Side-chain swaps in a minibinder against a DUF1893 domain-containing protein

The target was a DUF1893 domain-containing protein from Bacillota.

Target sequence: MHLKGAVTLTDILEYAKEQLHNNNFSIVIVGENDVYTSTKHGVAPLLEILDGGNDVIKNSFVADKVVGKAAALLMVKGGVKEVYADIISSHALDVFEKYKIKTYYGNLVEYIINRDKTGMCPMEKAVIEVDEPNTAYDVLKKKIAEMRKGGH

Starting binder sequence: QNPPSWKQFLKIYREAKEEFLPIFESGKLSDEELAKAVRKFFEERFGDPQSADSATRVLLRVLRRQ

Backbone model:
Amino acid sequence: MHLKGAVTLTDILEYAKEQLHNNNFSIVIVGENDVYTSTKHGVAPLLEILDGGNDVIKNSFVADKVVGKAAALLMVKGGVKEVYADIISSHALDVFEKYKIKTYYGNLVEYIINRDKTGMCPMEKAVIEVDEPNTAYDVLKKKIAEMRKGGH
Amino acid sequence: QNPPSWKQFLKIYREAKEEFLPIFESGKLSDEELAKAVRKFFEERFGDPQSADSATRVLLRVLRRQ
């Protein structure tokens, strides 16, 4: 079971989607008691939230421009309730199906391409064989720290 | 001026639907008049203009879909 029909989003998720597009955010997290928005690309916002002990993802409605497997595993770790993605990878859909997260999307792609359009996103490569959210968190933290030190 | 959480959004949005669904069904307001009234409703209740605009767009779409 991977998708509802493409007819209707919940009103809360439609609202998150409108915030995403009207304000040109990369991610909008409408939490039970708080909201988080960011224009930063990639999984850094999700890692920062999880590191900081901020529970805004728990029981939340998330709208995100691009959701790959890495982002999906972090959202599951955070306890996300429902997700809308402008673009979602097939691997991300498999994660959400496994963990029973209601998911809606605009476009489905096989994998998330890096910004240079030369290949797969590095974070996606890092978790391609990882299916457990806590493990993904550890791997992605290490990977992004390595990339920041590398200065690429 | 933070955007509303989904608990805050649901409370206010449900009140808006209850108020504006009968008004929409009555046909007494033009599309422009309805949009203006709905926007004012959300602006008065959300502290953030962008949230009010987003909620307005969603409610109008929902009303017109019915």
């Amino acid at each position: 079971m991977h998708l509802k029909g493409a007819v209707t989003l919940t009103d809360i998720l439609e609202y998150a989607k409108e915030q995403l597009h009207n304000n040109n955010f990369s991610i909008v997290i409408v939490g039970e008691n708080d909201v988080y928005t960011s224009t930063k690309h990639g999984v850094a916002p999700l890692l920062e939230i999880l590191d900081g002990g901020n529970d805004v993802i728990k029981n939340s409605f998330v709208a995100d421009k691009v959701v790959g497997k890495a982002a999906a595993l972090l959202m599951v770790k955070g306890g996300v309730k429902e997700v809308y993605a402008d673009i979602i990878s097939s691997h991300a859909l498999d994660v959400f199906e496994k963990y029973k997260i209601k998911t809606y999307y605009g476009n489905l792609v096989e994998y998330i391409i890096n910004r240079d359009k030369t290949g797969m996103c590095p974070m996606e490569k890092a978790v391609i064989e990882v299916d457990e959210p806590n493990t993904a968190y550890d791997v992605l933290k290490k990977k992004i720290a390595e990339m920041r030190k590398g200065g690429h | 001026q933070n955007p509303p959480s989904w608990k805050q959004f649901l409370k206010i949005y449900r009140e808006a639907k209850e108020e504006f669904l009968p008004i929409f069904e009555s046909g007494k307001l033009s599309d422009e008049e309805l949009a203006k009234a709905v926007r004012k409703f959300f602006e008065e209740r959300f502290g953030d203009p962008q949230s009010a605009d987003s909620a307005t767009r969603v409610l109008l779409r929902v009303l017109r879909r019915q």

All structures and outcomes reported here came from computed predictions, not from measurements of binding.

Variant 1. Pro4→Trp, in the binder's opening loop, and Phe9→Trp, in helix 1, together ranked far lower than the starting design. Pro4 had rested on target Tyr15, and Phe9 on target Ile12 and Tyr15. With tryptophan at both positions, the complex could not be modelled reliably. The larger rings may have crowded Tyr15, although neither swap was tested alone. The starting design remained the baseline.

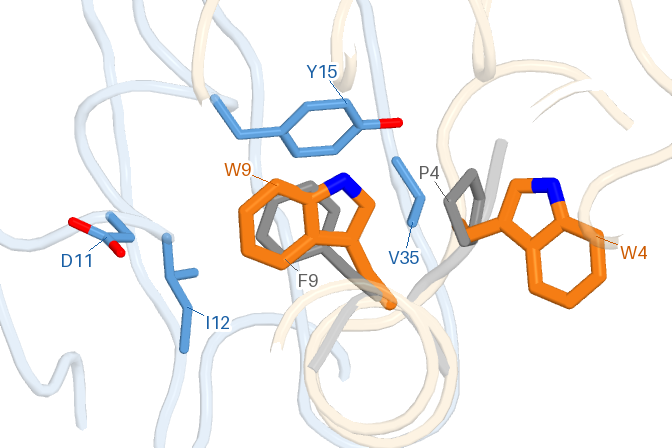
Pro4→Trp and Phe9→Trp near target Asp11, Ile12, Tyr15 and Val35, with old side chains in gray, new ones in orange and target residues in blue. Throughout, dashed lines are the polar contacts of just the one model drawn; the text follows the consensus of the predictions, so the two can differ.

Variant 2. Val62→Ser, in binder helix 3, came out ahead in the prediction. Valine had only grazed target Asp11 and Glu14, and serine grazed Asp11 alone. Binder Val58 shifted its packing from target Glu18 to Asp11, while binder Asp53 lost its hydrogen bond to target Asn22. A small polar residue may have suited the acidic surroundings better than a hydrophobic one, but the contacts offered no clear explanation. Ser62 was carried forward.

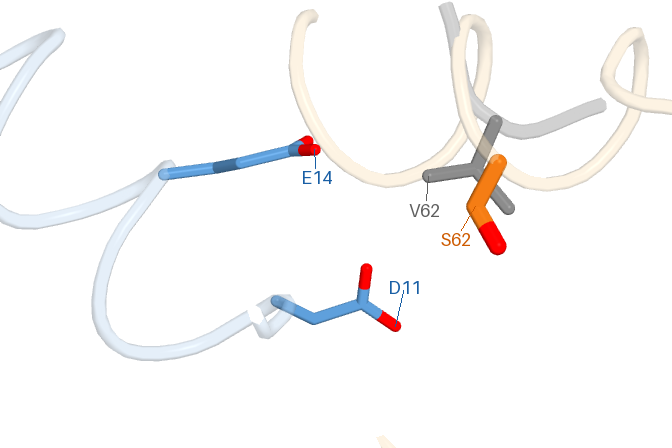
Val62→Ser beside target Asp11 and Glu14.

Variant 3. Gln50→Lys, at the other end of binder helix 3, was expected to enhance affinity. In the baseline, glutamine made only marginal contact with target Gln19 and Asn23. Lysine packed against Asn23 and hydrogen-bonded to target Asn22, both through its own backbone and to the backbone of Asn22. Binder Asp53 also regained its bond to Asn22, and binder Ser54 packed on target Glu18. The long side chain with its hydrogen-donating tip probably secured this end of the helix. Lys50 joined the baseline.

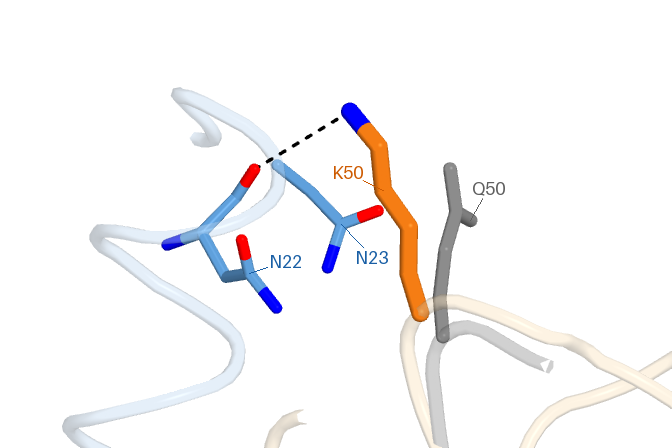
Gln50→Lys with target Asn22 and Asn23.

Variant 4. Asn2→Lys, in the binder's opening loop, left the ranking essentially unchanged. Asparagine had no lasting contact with the target, whereas lysine formed a salt bridge with target Asp34. Meanwhile, the backbone of binder Lys50 lost its hydrogen bond to target Asn22. The changes may have cancelled, or a charge pair on a flexible terminus may have been worth little. Asn2 was retained.

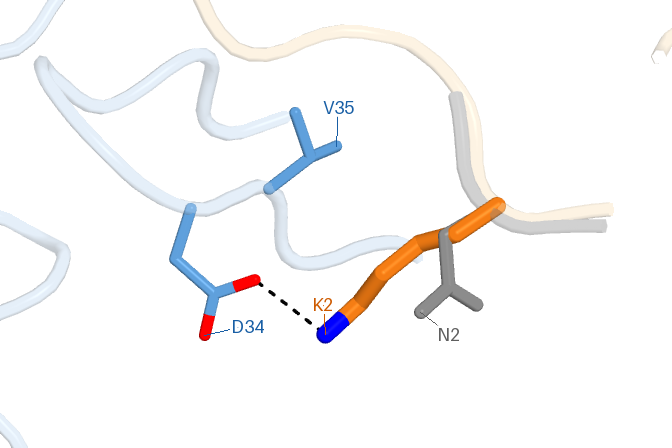
Asn2→Lys near target Asp34 and Val35.

Variant 5. Val58→Thr, in binder helix 3, gave a much poorer predicted binder. Valine had packed against target Asp11, Glu14 and Tyr15, and threonine kept only Glu14 and Tyr15. Hydrogen bonds from binder Tyr13 to target Asp11 and from the Lys50 backbone to target Asn22 also disappeared. Threonine has nearly the shape of valine, with a hydroxyl in place of a methyl, so the result suggested a need for nonpolar surface here. The swap was dropped.

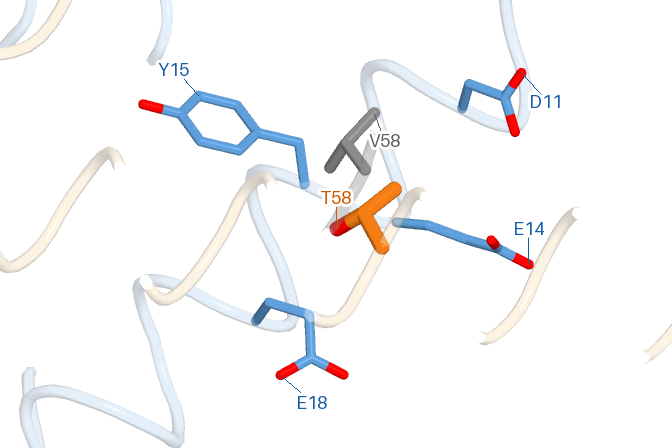
Val58→Thr among target Asp11, Glu14, Tyr15 and Glu18.

Variant 6. Phe9→Lys with Leu10→Pro, both in binder helix 1, was predicted to diminish binding sharply. Phe9 had lain against target Ile12 and Tyr15, and Leu10 against Ile12, but the variant yielded no dependable binding arrangement. Lysine put a charge on a hydrophobic patch, and proline, lacking a backbone NH, tends to disrupt helices. Either could have accounted for the result, and neither was kept.

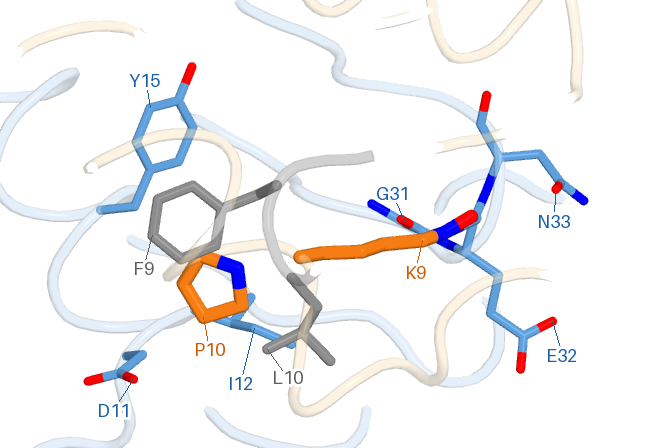
Phe9→Lys and Leu10→Pro with target Asp11, Ile12, Tyr15, Gly31, Glu32 and Asn33.

Variant 7. Asp53→Gln, in binder helix 3, ranked about level with the baseline. Glutamine preserved the hydrogen bond that aspartate had made to target Asn22, which suggested that this contact did not require a negative charge. Binder Pro3 lost its packing on target Val35 without evident cost. Asp53 stayed in place.

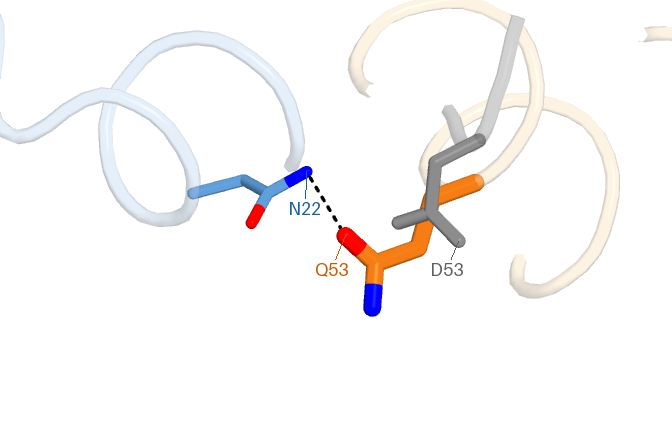
Asp53→Gln next to target Asn22.

Variant 8. Ser5→Leu in the binder's opening loop, combined with Lys50→Asp in helix 3, came out far behind in the prediction. Ser5 had hydrogen-bonded to the backbone of target Glu32 and lain against Asn33 and Asp34, while Lys50 had engaged target Asn22 and Asn23. The model could no longer place the binder with confidence. Leucine lacks serine's hydroxyl, and aspartate lacks lysine's reach and donor group, so both regions may have suffered. Both swaps were discarded.

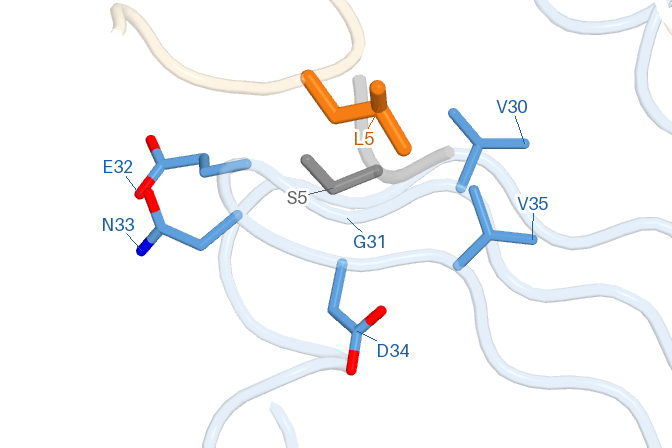
Ser5→Leu beside target Val30, Gly31, Glu32, Asn33, Asp34 and Val35.

Variant 9. Arg65→Trp, in the binder's closing loop, was expected to reduce affinity substantially. Arginine had formed salt bridges with target Asp11 and Glu14, whereas tryptophan found no persistent partner. Unlike the pairing added at position 2, these charge interactions appeared important despite lying near a terminus, and an uncharged ring could not replace them. Arg65 was retained.

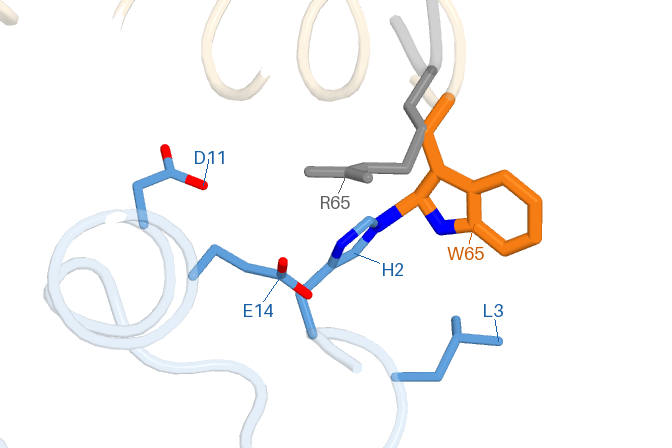
Arg65→Trp with target His2, Leu3, Asp11 and Glu14.

Variant 10. Ile12→Val in binder helix 1, together with Ala35→Glu in helix 2, produced a better predicted binder. Neither position was in sustained contact with the target before or after. The only new interaction lay elsewhere, a hydrogen bond from the backbone of binder Pro4 to target Tyr15. A subtle adjustment of the binder's fold may have been responsible, but the effect could not be assigned to either swap. Both entered the baseline.

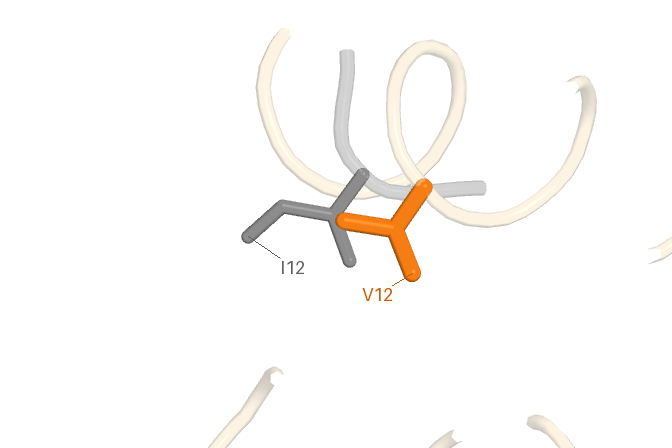
Ile12→Val in the binder, with no target residue close enough to be drawn.

Variant 11. Lys50→Ala ranked far lower than the baseline. Alanine merely brushed target Gln19 and Asn23, giving up lysine's hydrogen bonds to Asn22 and its packing on Asn23. Binder Pro4 lost its hydrogen bond to target Tyr15, and binder Ser54 its packing on target Glu18. New contacts from binder Ser51 to Tyr15 and from binder Val58 to Glu18 evidently did not compensate. This supported a direct role for the lysine side chain, which was kept.

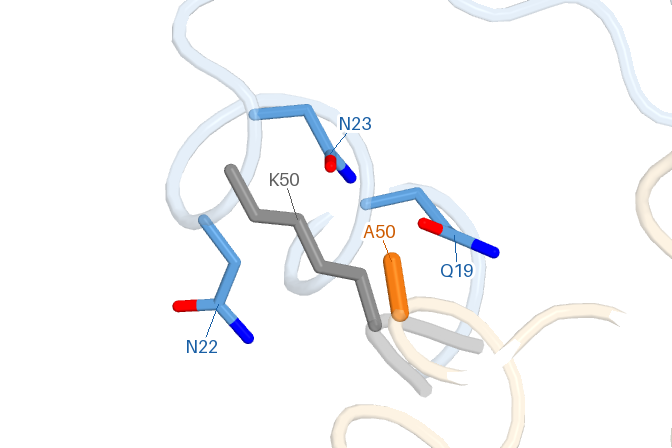
Lys50→Ala near target Gln19, Asn22 and Asn23.

Variant 12. Ser51→Phe, in binder helix 3, was predicted to diminish binding markedly. Serine had hydrogen-bonded to target Gln19, while phenylalanine only skimmed Tyr15 and Gln19. Binder Pro3 gained packing on those same residues, but Pro4 lost its hydrogen bond to Tyr15. Neighbouring Lys50 lost both its bond to the backbone of target Asn22 and its packing on Asn23. The bulky ring probably displaced this end of the helix, and the swap was not adopted.

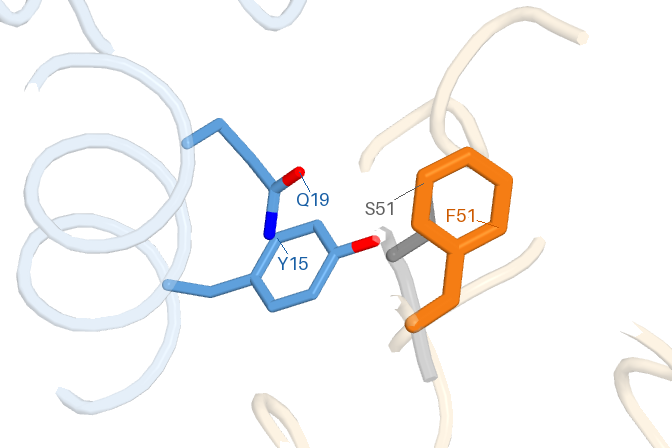
Ser51→Phe beside target Tyr15 and Gln19.

Variant 13. Gln66→Met, at the binder's last residue, made no appreciable difference to predicted binding. Neither side chain maintained contact with the target, so the added hydrophobic surface apparently went unused. The baseline kept Gln66.

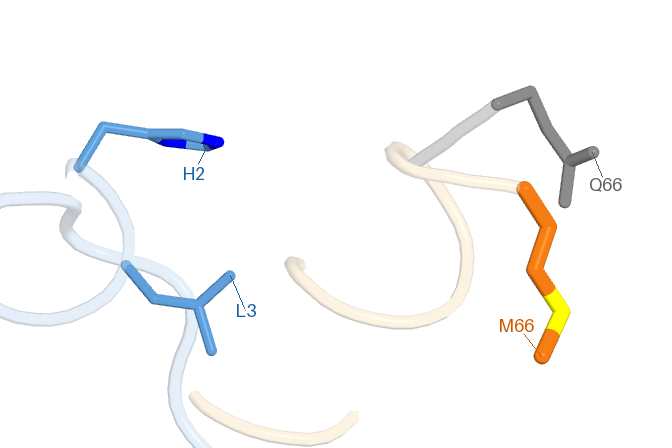
Gln66→Met with target His2 and Leu3.

Variant 14. Phe9→Tyr with Lys50→Leu fell well behind in the prediction. Tyr9 still packed on target Tyr15 but no longer on Ile12, and Leu50 kept contact with target Asn23 but lost the hydrogen bonds to Asn22. Also lost were the hydrogen bonds from binder Pro4 and Lys7 to target Tyr15 and Glu32, respectively, and the salt bridge from binder Lys17 to target Asp11. Binder Ser51 gained a bond to Tyr15, and Val58 packed on target Glu18. An added hydroxyl at position 9 or a missing amine at position 50 could each have contributed. Neither swap was kept.

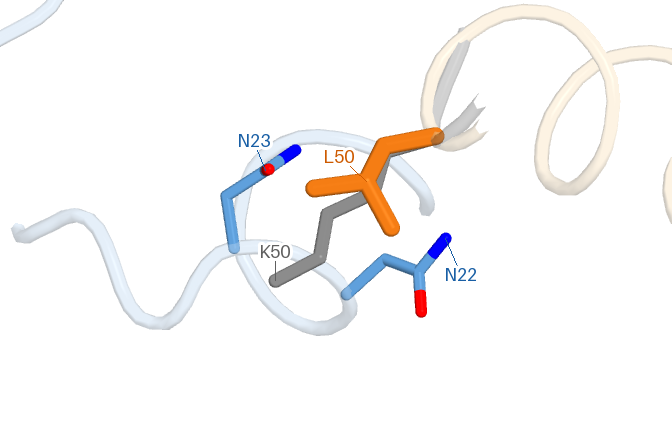
Lys50→Leu with target Asn22 and Asn23.

Variant 15. Ser54→Arg, in binder helix 3, made the design a far poorer predicted binder. Serine had nestled against target Tyr15, Glu18 and Gln19 and hydrogen-bonded to Gln19 and Asn22. With arginine, no trustworthy model of the complex emerged. Although Glu18 offered an opposite charge, the site was probably too tight for so long a side chain. Ser54 was retained.

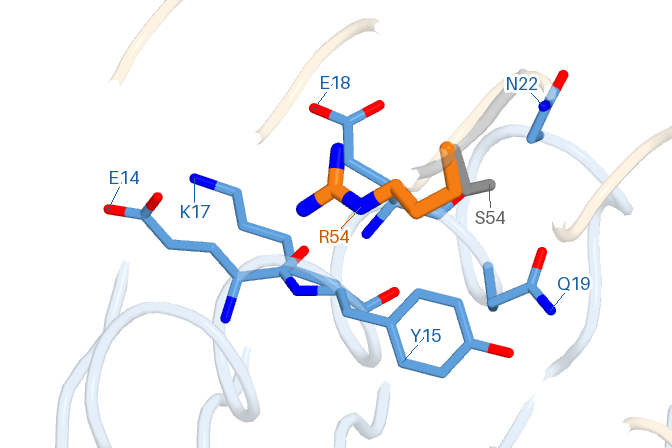
Ser54→Arg, laid onto the baseline's pose, with target Glu14, Tyr15, Lys17, Glu18, Gln19 and Asn22.

Variant 16. Ala55→Ser, also in binder helix 3, ranked much the same as the baseline. Both residues made only glancing contact with target Tyr15. An added hydroxyl thus seemed tolerable at this lightly engaged position, in contrast to the closely packed position 58. The swap was not carried forward.

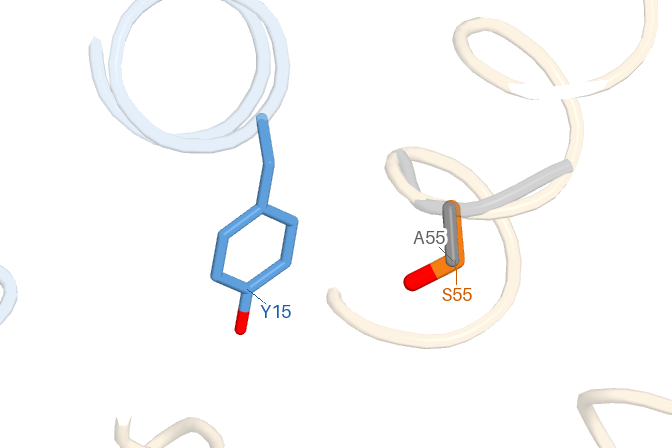
Ala55→Ser near target Tyr15.

The best design overall was variant 10, which carried Ile12→Val, Ala35→Glu, Gln50→Lys and Val62→Ser. It ranked far higher than the starting design, and its interface was predicted with confidence.

Final binder sequence: QNPPSWKQFLKVYREAKEEFLPIFESGKLSDEELEKAVRKFFEERFGDPKSADSATRVLLRSLRRQ

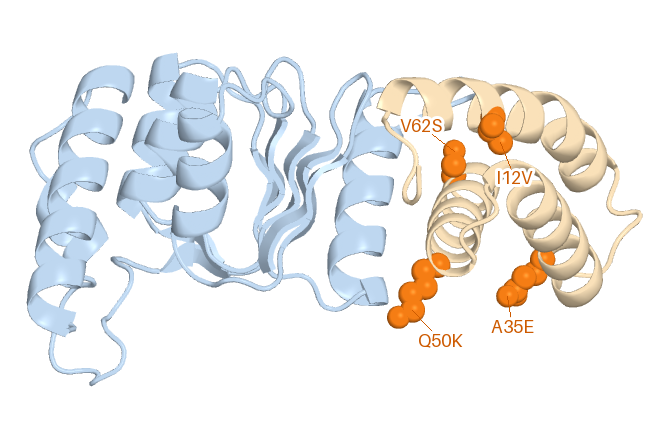
The whole final complex, with the target in pale blue, the binder in pale orange and side chains that differ from the start as orange spheres.

The predictions favored a binder that combined nonpolar packing around target Ile12 and Tyr15 with polar contacts on either side. Binder Pro4, Phe9, Leu10 and Val58 supplied that packing, although only position 58 was tested alone. Binder Trp6, never varied, lay against target Ile12, Val30, Gly31, Glu32 and Phe61, and joined Ser5 and Lys7 in hydrogen bonding to the target's backbone. The acidic face formed by target Asp11, Glu14 and Glu18 was met by positive charges from binder Lys17, Arg61 and Arg65, with Tyr13 hydrogen-bonding to Asp11. Near target Gln19, Asn22 and Asn23, the preferred arrangement was lysine at binder position 50, small polar residues at 51 and 54, and a hydrogen-bonding side chain, either aspartate or glutamine, at 53. Serine was favored over valine at 62.

The predictions argued against bulky residues at binder positions 51 and 54, a hydroxyl at 58, truncation of Lys50 and loss of the charge at 65. Paired swaps also cautioned, less conclusively, against disturbing Pro4, Ser5, Phe9 or Leu10. The swaps tried at positions 2, 55 and 66 brought no predicted benefit.